# Side-chain swaps in a minibinder against an HTH cro/C1-type protein

The target is a bacterial HTH cro/C1-type domain-containing protein.

Target sequence: MSVPQSASPAGPPLGEQLRHWRRVRRISQLELASAAGSTPRYVSFIESGRAQPSRQMIGRLARALDVPLRERNVLLLAGGYAPAYTAEPLDSPSWTA

Starting minibinder: MSKKKKLEKFSEESRIKIEKALNAFKKEVERLEKGEGAPSAEEEEEYDEALKELSPEEFEALMDLVDEVHEEYQRRKRRRA

The predicted pose of the binder on its target:
Amino acid sequence: MSVPQSASPAGPPLGEQLRHWRRVRRISQLELASAAGSTPRYVSFIESGRAQPSRQMIGRLARALDVPLRERNVLLLAGGYAPAYTAEPLDSPSWTA
Amino acid sequence: MSKKKKLEKFSEESRIKIEKALNAFKKEVERLEKGEGAPSAEEEEEYDEALKELSPEEFEALMDLVDEVHEEYQRRKRRRA
Repeated sequence: MSVPQSASPAGPPLGEQLRHWRRVRRISQLELASAAGSTPRYVSFIESGRAQPSRQMIGRLARALDVPLRERNVLLLAGGYAPAYTAEPLDSPSWTA
Repeated sequence: MSKKKKLEKFSEESRIKIEKALNAFKKEVERLEKGEGAPSAEEEEEYDEALKELSPEEFEALMDLVDEVHEEYQRRKRRRA
């Protein structure tokens, strides 16, 4: 018996939630990948639960799916990240590295 | 290299699983090219279930094939734009 790598404290697995939003918006995995600046490979990894996306990638996916800001916190929690609803939705650029 | 060479190391059972998933992905691309939008819930379930059946090696091989289909789709899309 395999334990999922994501130990999300909230709701359905991230991959299921992303599929839900794709169905609501009636876009394909291919369209989602393109809009998020990703690939169908990576989206397939994420939706199947085989990869844990970064916080920034979850943000890109949520933006691409036009997920309401309140609902974006649900996706972040499913991915194992703190909510960002009450703060700017902007991710920190990595220019300080 | 070629998609066929990547699959030659797999058993027949593995190849069937990989091709099932690839076909589900190709249906999605075909629907987009025809302007039919996202696949139905049943078709999305087909791809998702097929992916779950794959070992890590089988999944990686599928993803290489998916990359090739995606790149070809992108080239066709650019020519139409």

All structures and outcomes here are model predictions, and none has been tested in the laboratory.

## 1. P39V + L54V + D64N

Would P39V + L54V + D64N hurt how this binder sticks to the target? Yes, it's predicted to hurt. In the binder's loops, V39 rests against target S28, which proline only grazed, but position 54 loses its backbone hydrogen bond to target R50. On binder helix 4, neutral N64 gives up the salt bridge to target R41. The polar losses may outweigh the added packing. The starting design remains the incumbent, the best so far.

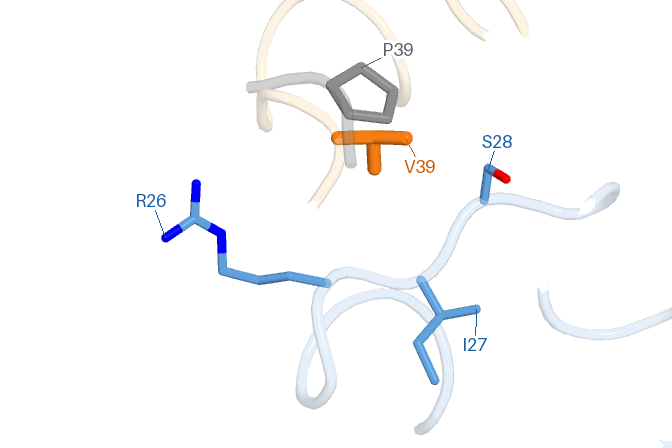
P39V near target R26, I27 and S28, with the old binder overlaid on the new pose, the old side chain gray, the new one orange and target residues blue. Throughout, dashed lines are the polar contacts of just the one model drawn; the text counts only contacts that most of the models share.

## 2. M63W

Would you keep the M63W variant or drop it? Drop it; predicted binding suffers badly. Binder M63, on helix 4, nestles against target R41, S44 and F45, with a backbone hydrogen bond to R41. The variant cannot be placed reliably on the target, perhaps because a rigid tryptophan ring is too large for a space that suits flexible methionine.

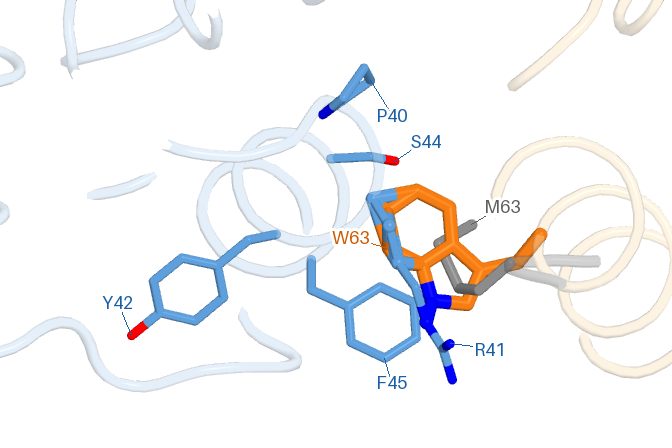
M63W among target P40, R41, Y42, S44 and F45.

## 3. K52T + D64F

Is K52T + D64F likely to strengthen binding? No, it is expected to weaken it greatly. Binder K52, on helix 3, only brushes target R50, whereas D64 pairs with target R41. No dependable complex emerges. Replacing that acid with a nonpolar ring is the likelier cause, though neither swap is tested alone.

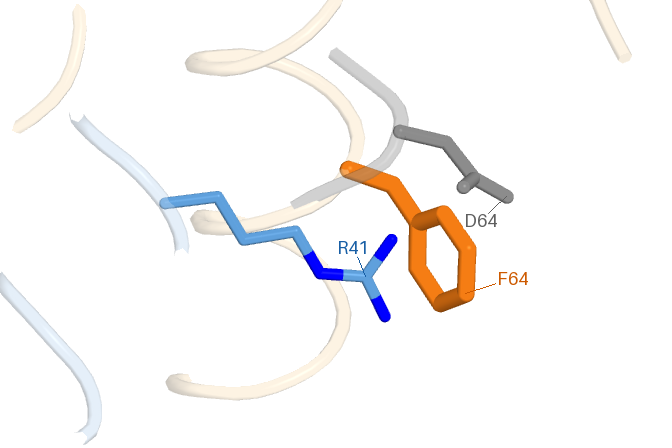
D64F beside target R41.

## 4. F25W + Y47T

Would F25W + Y47T hurt the binder's grip? Yes, it's predicted to hurt a great deal. F25, on binder helix 2, leans on target P40, while Y47, on helix 3, lies against target Q29 and hydrogen-bonds to S44. The variant's placement is uncertain. Enlarging one ring could crowd the interface, and removing the other could leave a gap.

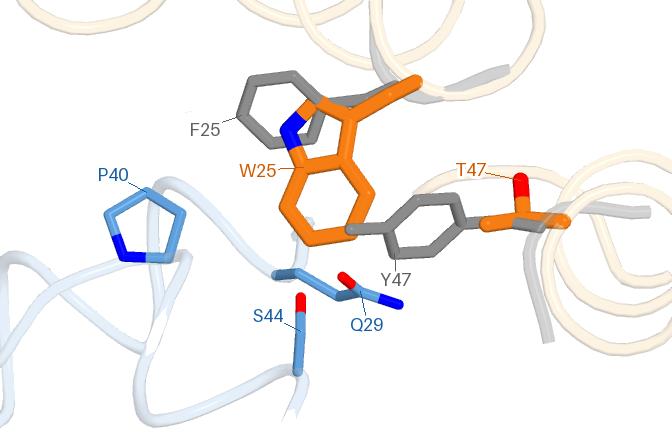
F25W + Y47T overlaid on the earlier pose, with target Q29, P40 and S44.

## 5. D67Y

Would you keep D67Y or drop it? Drop it; modelled binding falls sharply. D67, on binder helix 4, both presses against target R41 and forms a salt bridge with it. With tyrosine there is no convincing bound arrangement, suggesting that a bulky neutral ring is a poor substitute for a compact acid here.

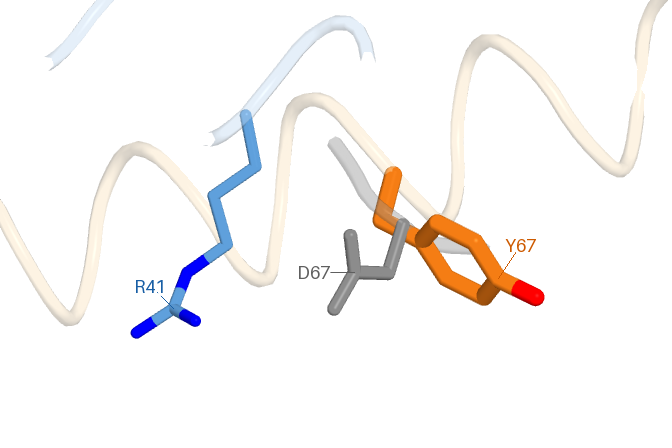
D67Y next to target R41.

## 6. E60Q

Is E60Q likely to strengthen binding? No, the prediction is much weaker binding. E60 is another acid on binder helix 4 that pairs with target R41. Glutamine has nearly the same shape and can still hydrogen-bond, yet the variant finds no reliable position on the target. That points to the negative charge itself as important.

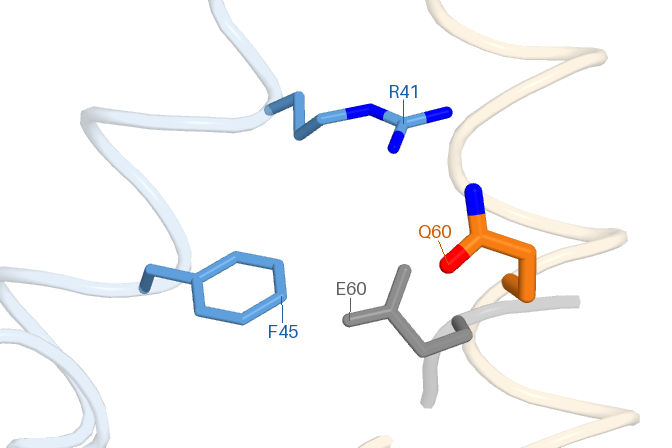
E60Q with target R41 and F45.

## 7. L32D + E60D + Y73R

Would L32D + E60D + Y73R hurt binding? Yes, the predicted damage is severe. Binder L32, on helix 2, touches target L30 and E31, and binder Y73, on helix 4, also covers L30. Both become charged, which probably suits a leucine neighbour poorly. E60D keeps its charge but shortens the reach toward target R41. The resulting complex is too uncertain to say which matters most.

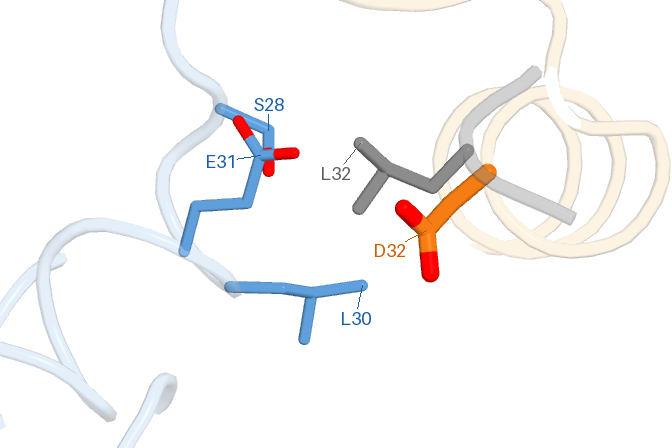
L32D near target S28, L30 and E31.

## 8. F59L

Would you keep the F59L variant or drop it? Drop it; binding is expected to suffer heavily. F59, on binder helix 4, sits against target S44, F45 and R50. Leucine is also hydrophobic, but yields no trustworthy complex. This patch seems to need the broad, flat face of an aromatic ring.

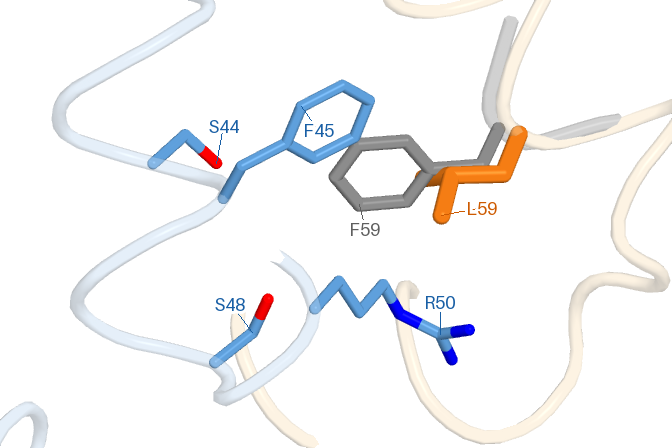
F59L among target S44, F45, S48 and R50.

## 9. D48W + F59I + E60V

Is D48W + F59I + E60V likely to strengthen binding? No, it is predicted to weaken it drastically. The swaps remove the binder's helix 3 acid that pairs with target R19, along with its F59 ring and E60 charge, and the bound arrangement becomes unclear. Losing either of the last two was already costly alone, so this says little about D48W.

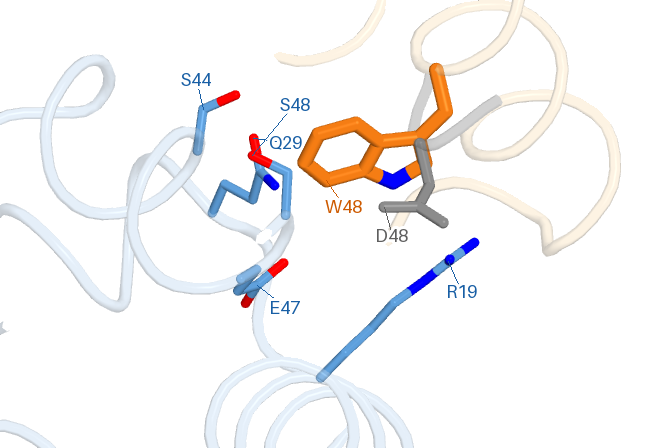
D48W with target R19, Q29, S44, E47 and S48.

## 10. L32I + A41E

Would L32I + A41E hurt how the binder sticks? No, it is actually predicted to help. Binder I32 stays hydrophobic and preserves the contacts with target L30 and E31. On binder helix 3, A41 grazed target R23, while E41 has no lasting partner. Elsewhere, binder F59 gains contact with target S48, but binder E44 loses its salt bridge to target R22 and binder H70 leaves target L30.

These contacts don't clearly explain the gain, though extra negative charge may suit the nearby arginines. Both swaps carry forward in the new incumbent.

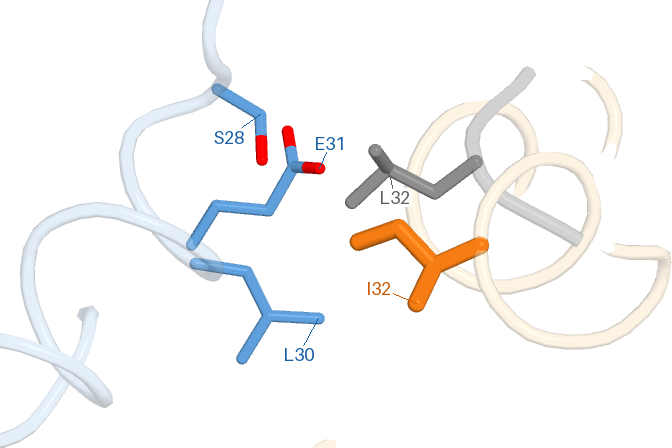
L32I beside target S28, L30 and E31.

## 11. L51Q + F59S + M63S

Would you keep L51Q + F59S + M63S or drop it? Drop it; computed binding is far poorer. In the incumbent, L51 on helix 3 only skims target Q29 and S44, but binder F59 and M63 cover the patch around target F45. Small polar serines probably leave that surface bare, which would explain why the variant has no well-defined placement.

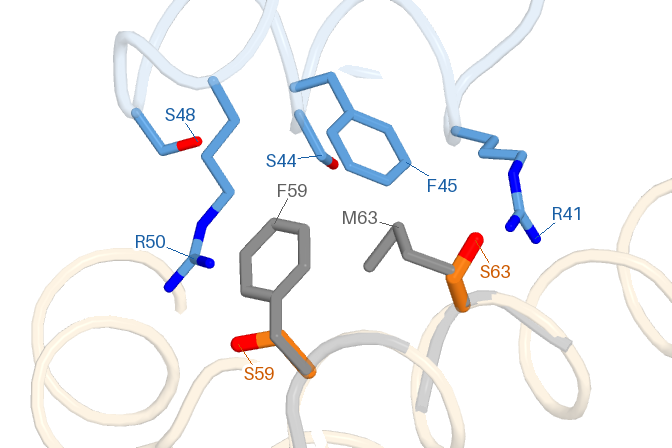
F59S + M63S overlaid on the earlier pose, with target R41, S44, F45, S48 and R50.

## 12. E41W + L54W + Y73I

Is E41W + L54W + Y73I likely to strengthen binding? No, a large loss is predicted. Binder E41 has no steady partner, loop residue L54 now just reaches target R50, and binder Y73 rests on target L30. Without a credible complex, added bulk, lost charge and the missing tyrosine ring all remain possible causes.

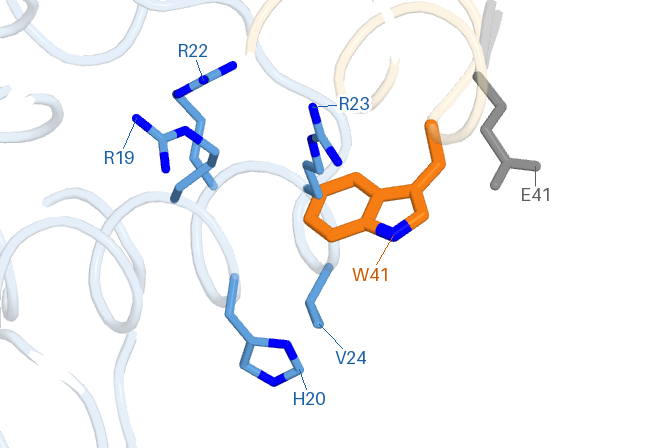
E41W overlaid on the earlier pose, near target R19, H20, R22, R23 and V24.

## 13. E44M

Would E44M hurt the binder's hold? No, it is expected to help. In the incumbent, E44 on helix 3 lies against target R23 and forms a salt bridge with R26. Methionine gives up the bridge and packs against both arginines. Arginine has a hydrocarbon stem below its charged tip, and a flexible nonpolar chain may fit those stems better. This variant becomes the incumbent.

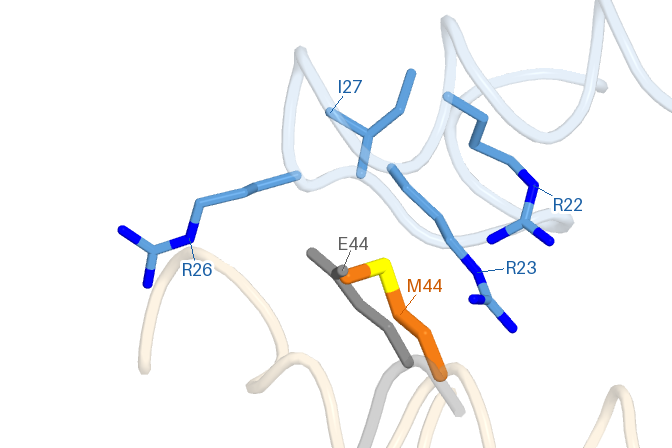
E44M among target R22, R23, R26 and I27.

## 14. E28S + P39A + E45D

Would you keep E28S + P39A + E45D or drop it? Keep it; predicted binding improves. On binder helix 2, the shorter serine loses most of glutamate's contact with target S28. In the binder loop, P39 lay against target R26 and I27. A39 still touches I27 and adds hydrogen bonding to R26, including a backbone-to-backbone link, plausibly because alanine has the backbone NH that proline lacks.

On binder helix 3, D45 forms a salt bridge with target R23, which E45 hardly reached. No swap can be credited alone, and all three enter the incumbent.

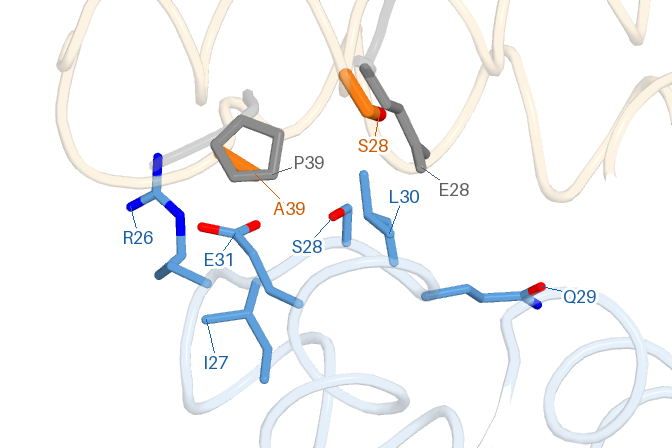
P39A + E28S along the target stretch from R26 to E31.

## 15. A39Y + D64N

Is A39Y + D64N likely to strengthen binding? No, modelled binding is much weaker. Binder Y39 touches target R26 and I27 but loses the backbone hydrogen bonding, while N64 reduces the salt bridge with target R41 to a hydrogen bond. Binder F25, R31 and M44 also lose their links to target L30, E31 and R26, respectively. The large ring may displace the loop, but D64N also appeared in the unfavorable first variant and could share the blame.

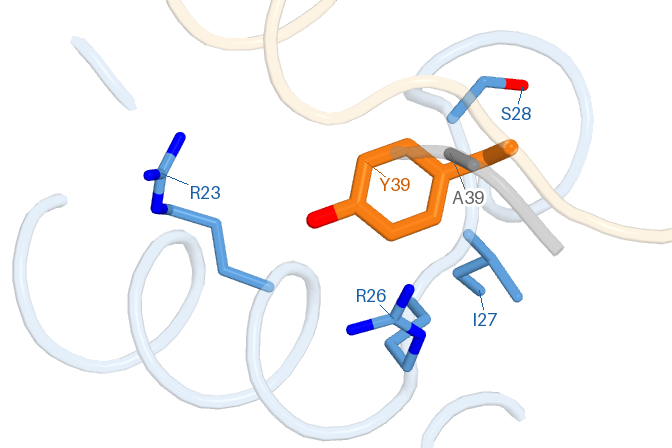
A39Y near target R23, R26, I27 and S28.

## 16. R31N + A39E + P56Y

Would R31N + A39E + P56Y hurt binding? Yes, it's predicted to hurt badly. On binder helix 2, N31 loses the salt bridge to target E31. Binder E39 keeps the backbone-to-backbone link to target R26, but loses other hydrogen bonding there and shifts from target I27 to S28. On binder helix 4, Y56 settles against target R50, which proline scarcely met, and binder V29 gains contact with target L30. The new packing apparently cannot offset the losses, and the incumbent stays.

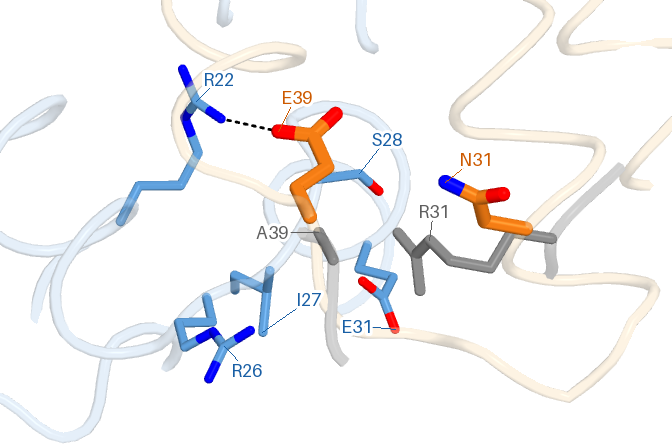
A39E + R31N with target R22, R26, I27, S28 and E31.

## What this target wants from a binder

The best design is variant 14, carrying E28S + L32I + P39A + A41E + E44M + E45D. It is predicted to bind far better than the start, with a confidently modelled interface.

Final sequence: MSKKKKLEKFSEESRIKIEKALNAFKKSVERIEKGEGAASEEEMDEYDEALKELSPEEFEALMDLVDEVHEEYQRRKRRRA

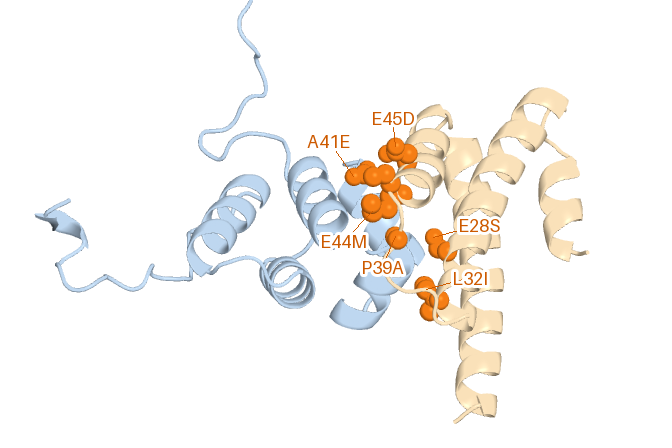
The whole final complex, with the target pale blue, the binder pale orange and side chains that differ from the start as orange spheres.

The clearest preferences lie on binder helix 4. The predictions favor aromatic F59 and flexible M63 over target S44 and F45, with acidic E60, D64 and D67 around target R41. Single swaps support all of these except D64, which changes only in combination.

Near target R23 and R26, they favor nonpolar M44 on the binder. Combined swaps also support a small residue with an available backbone NH at binder position 39, and acids at 41 and 45, both of which pair with target R23 in the final model. Binder F25, I32 and Y73 give target L30 hydrophobic cover, while binder R31 pairs with target E31 and binder Y47 rests on target Q29.

The predictions argue against neutralizing the acids around target R41, removing the binder's ring at 59 or putting a bulky ring at 63. More tentatively, they disfavor large side chains at binder position 39 and charged ones at 32 and 73.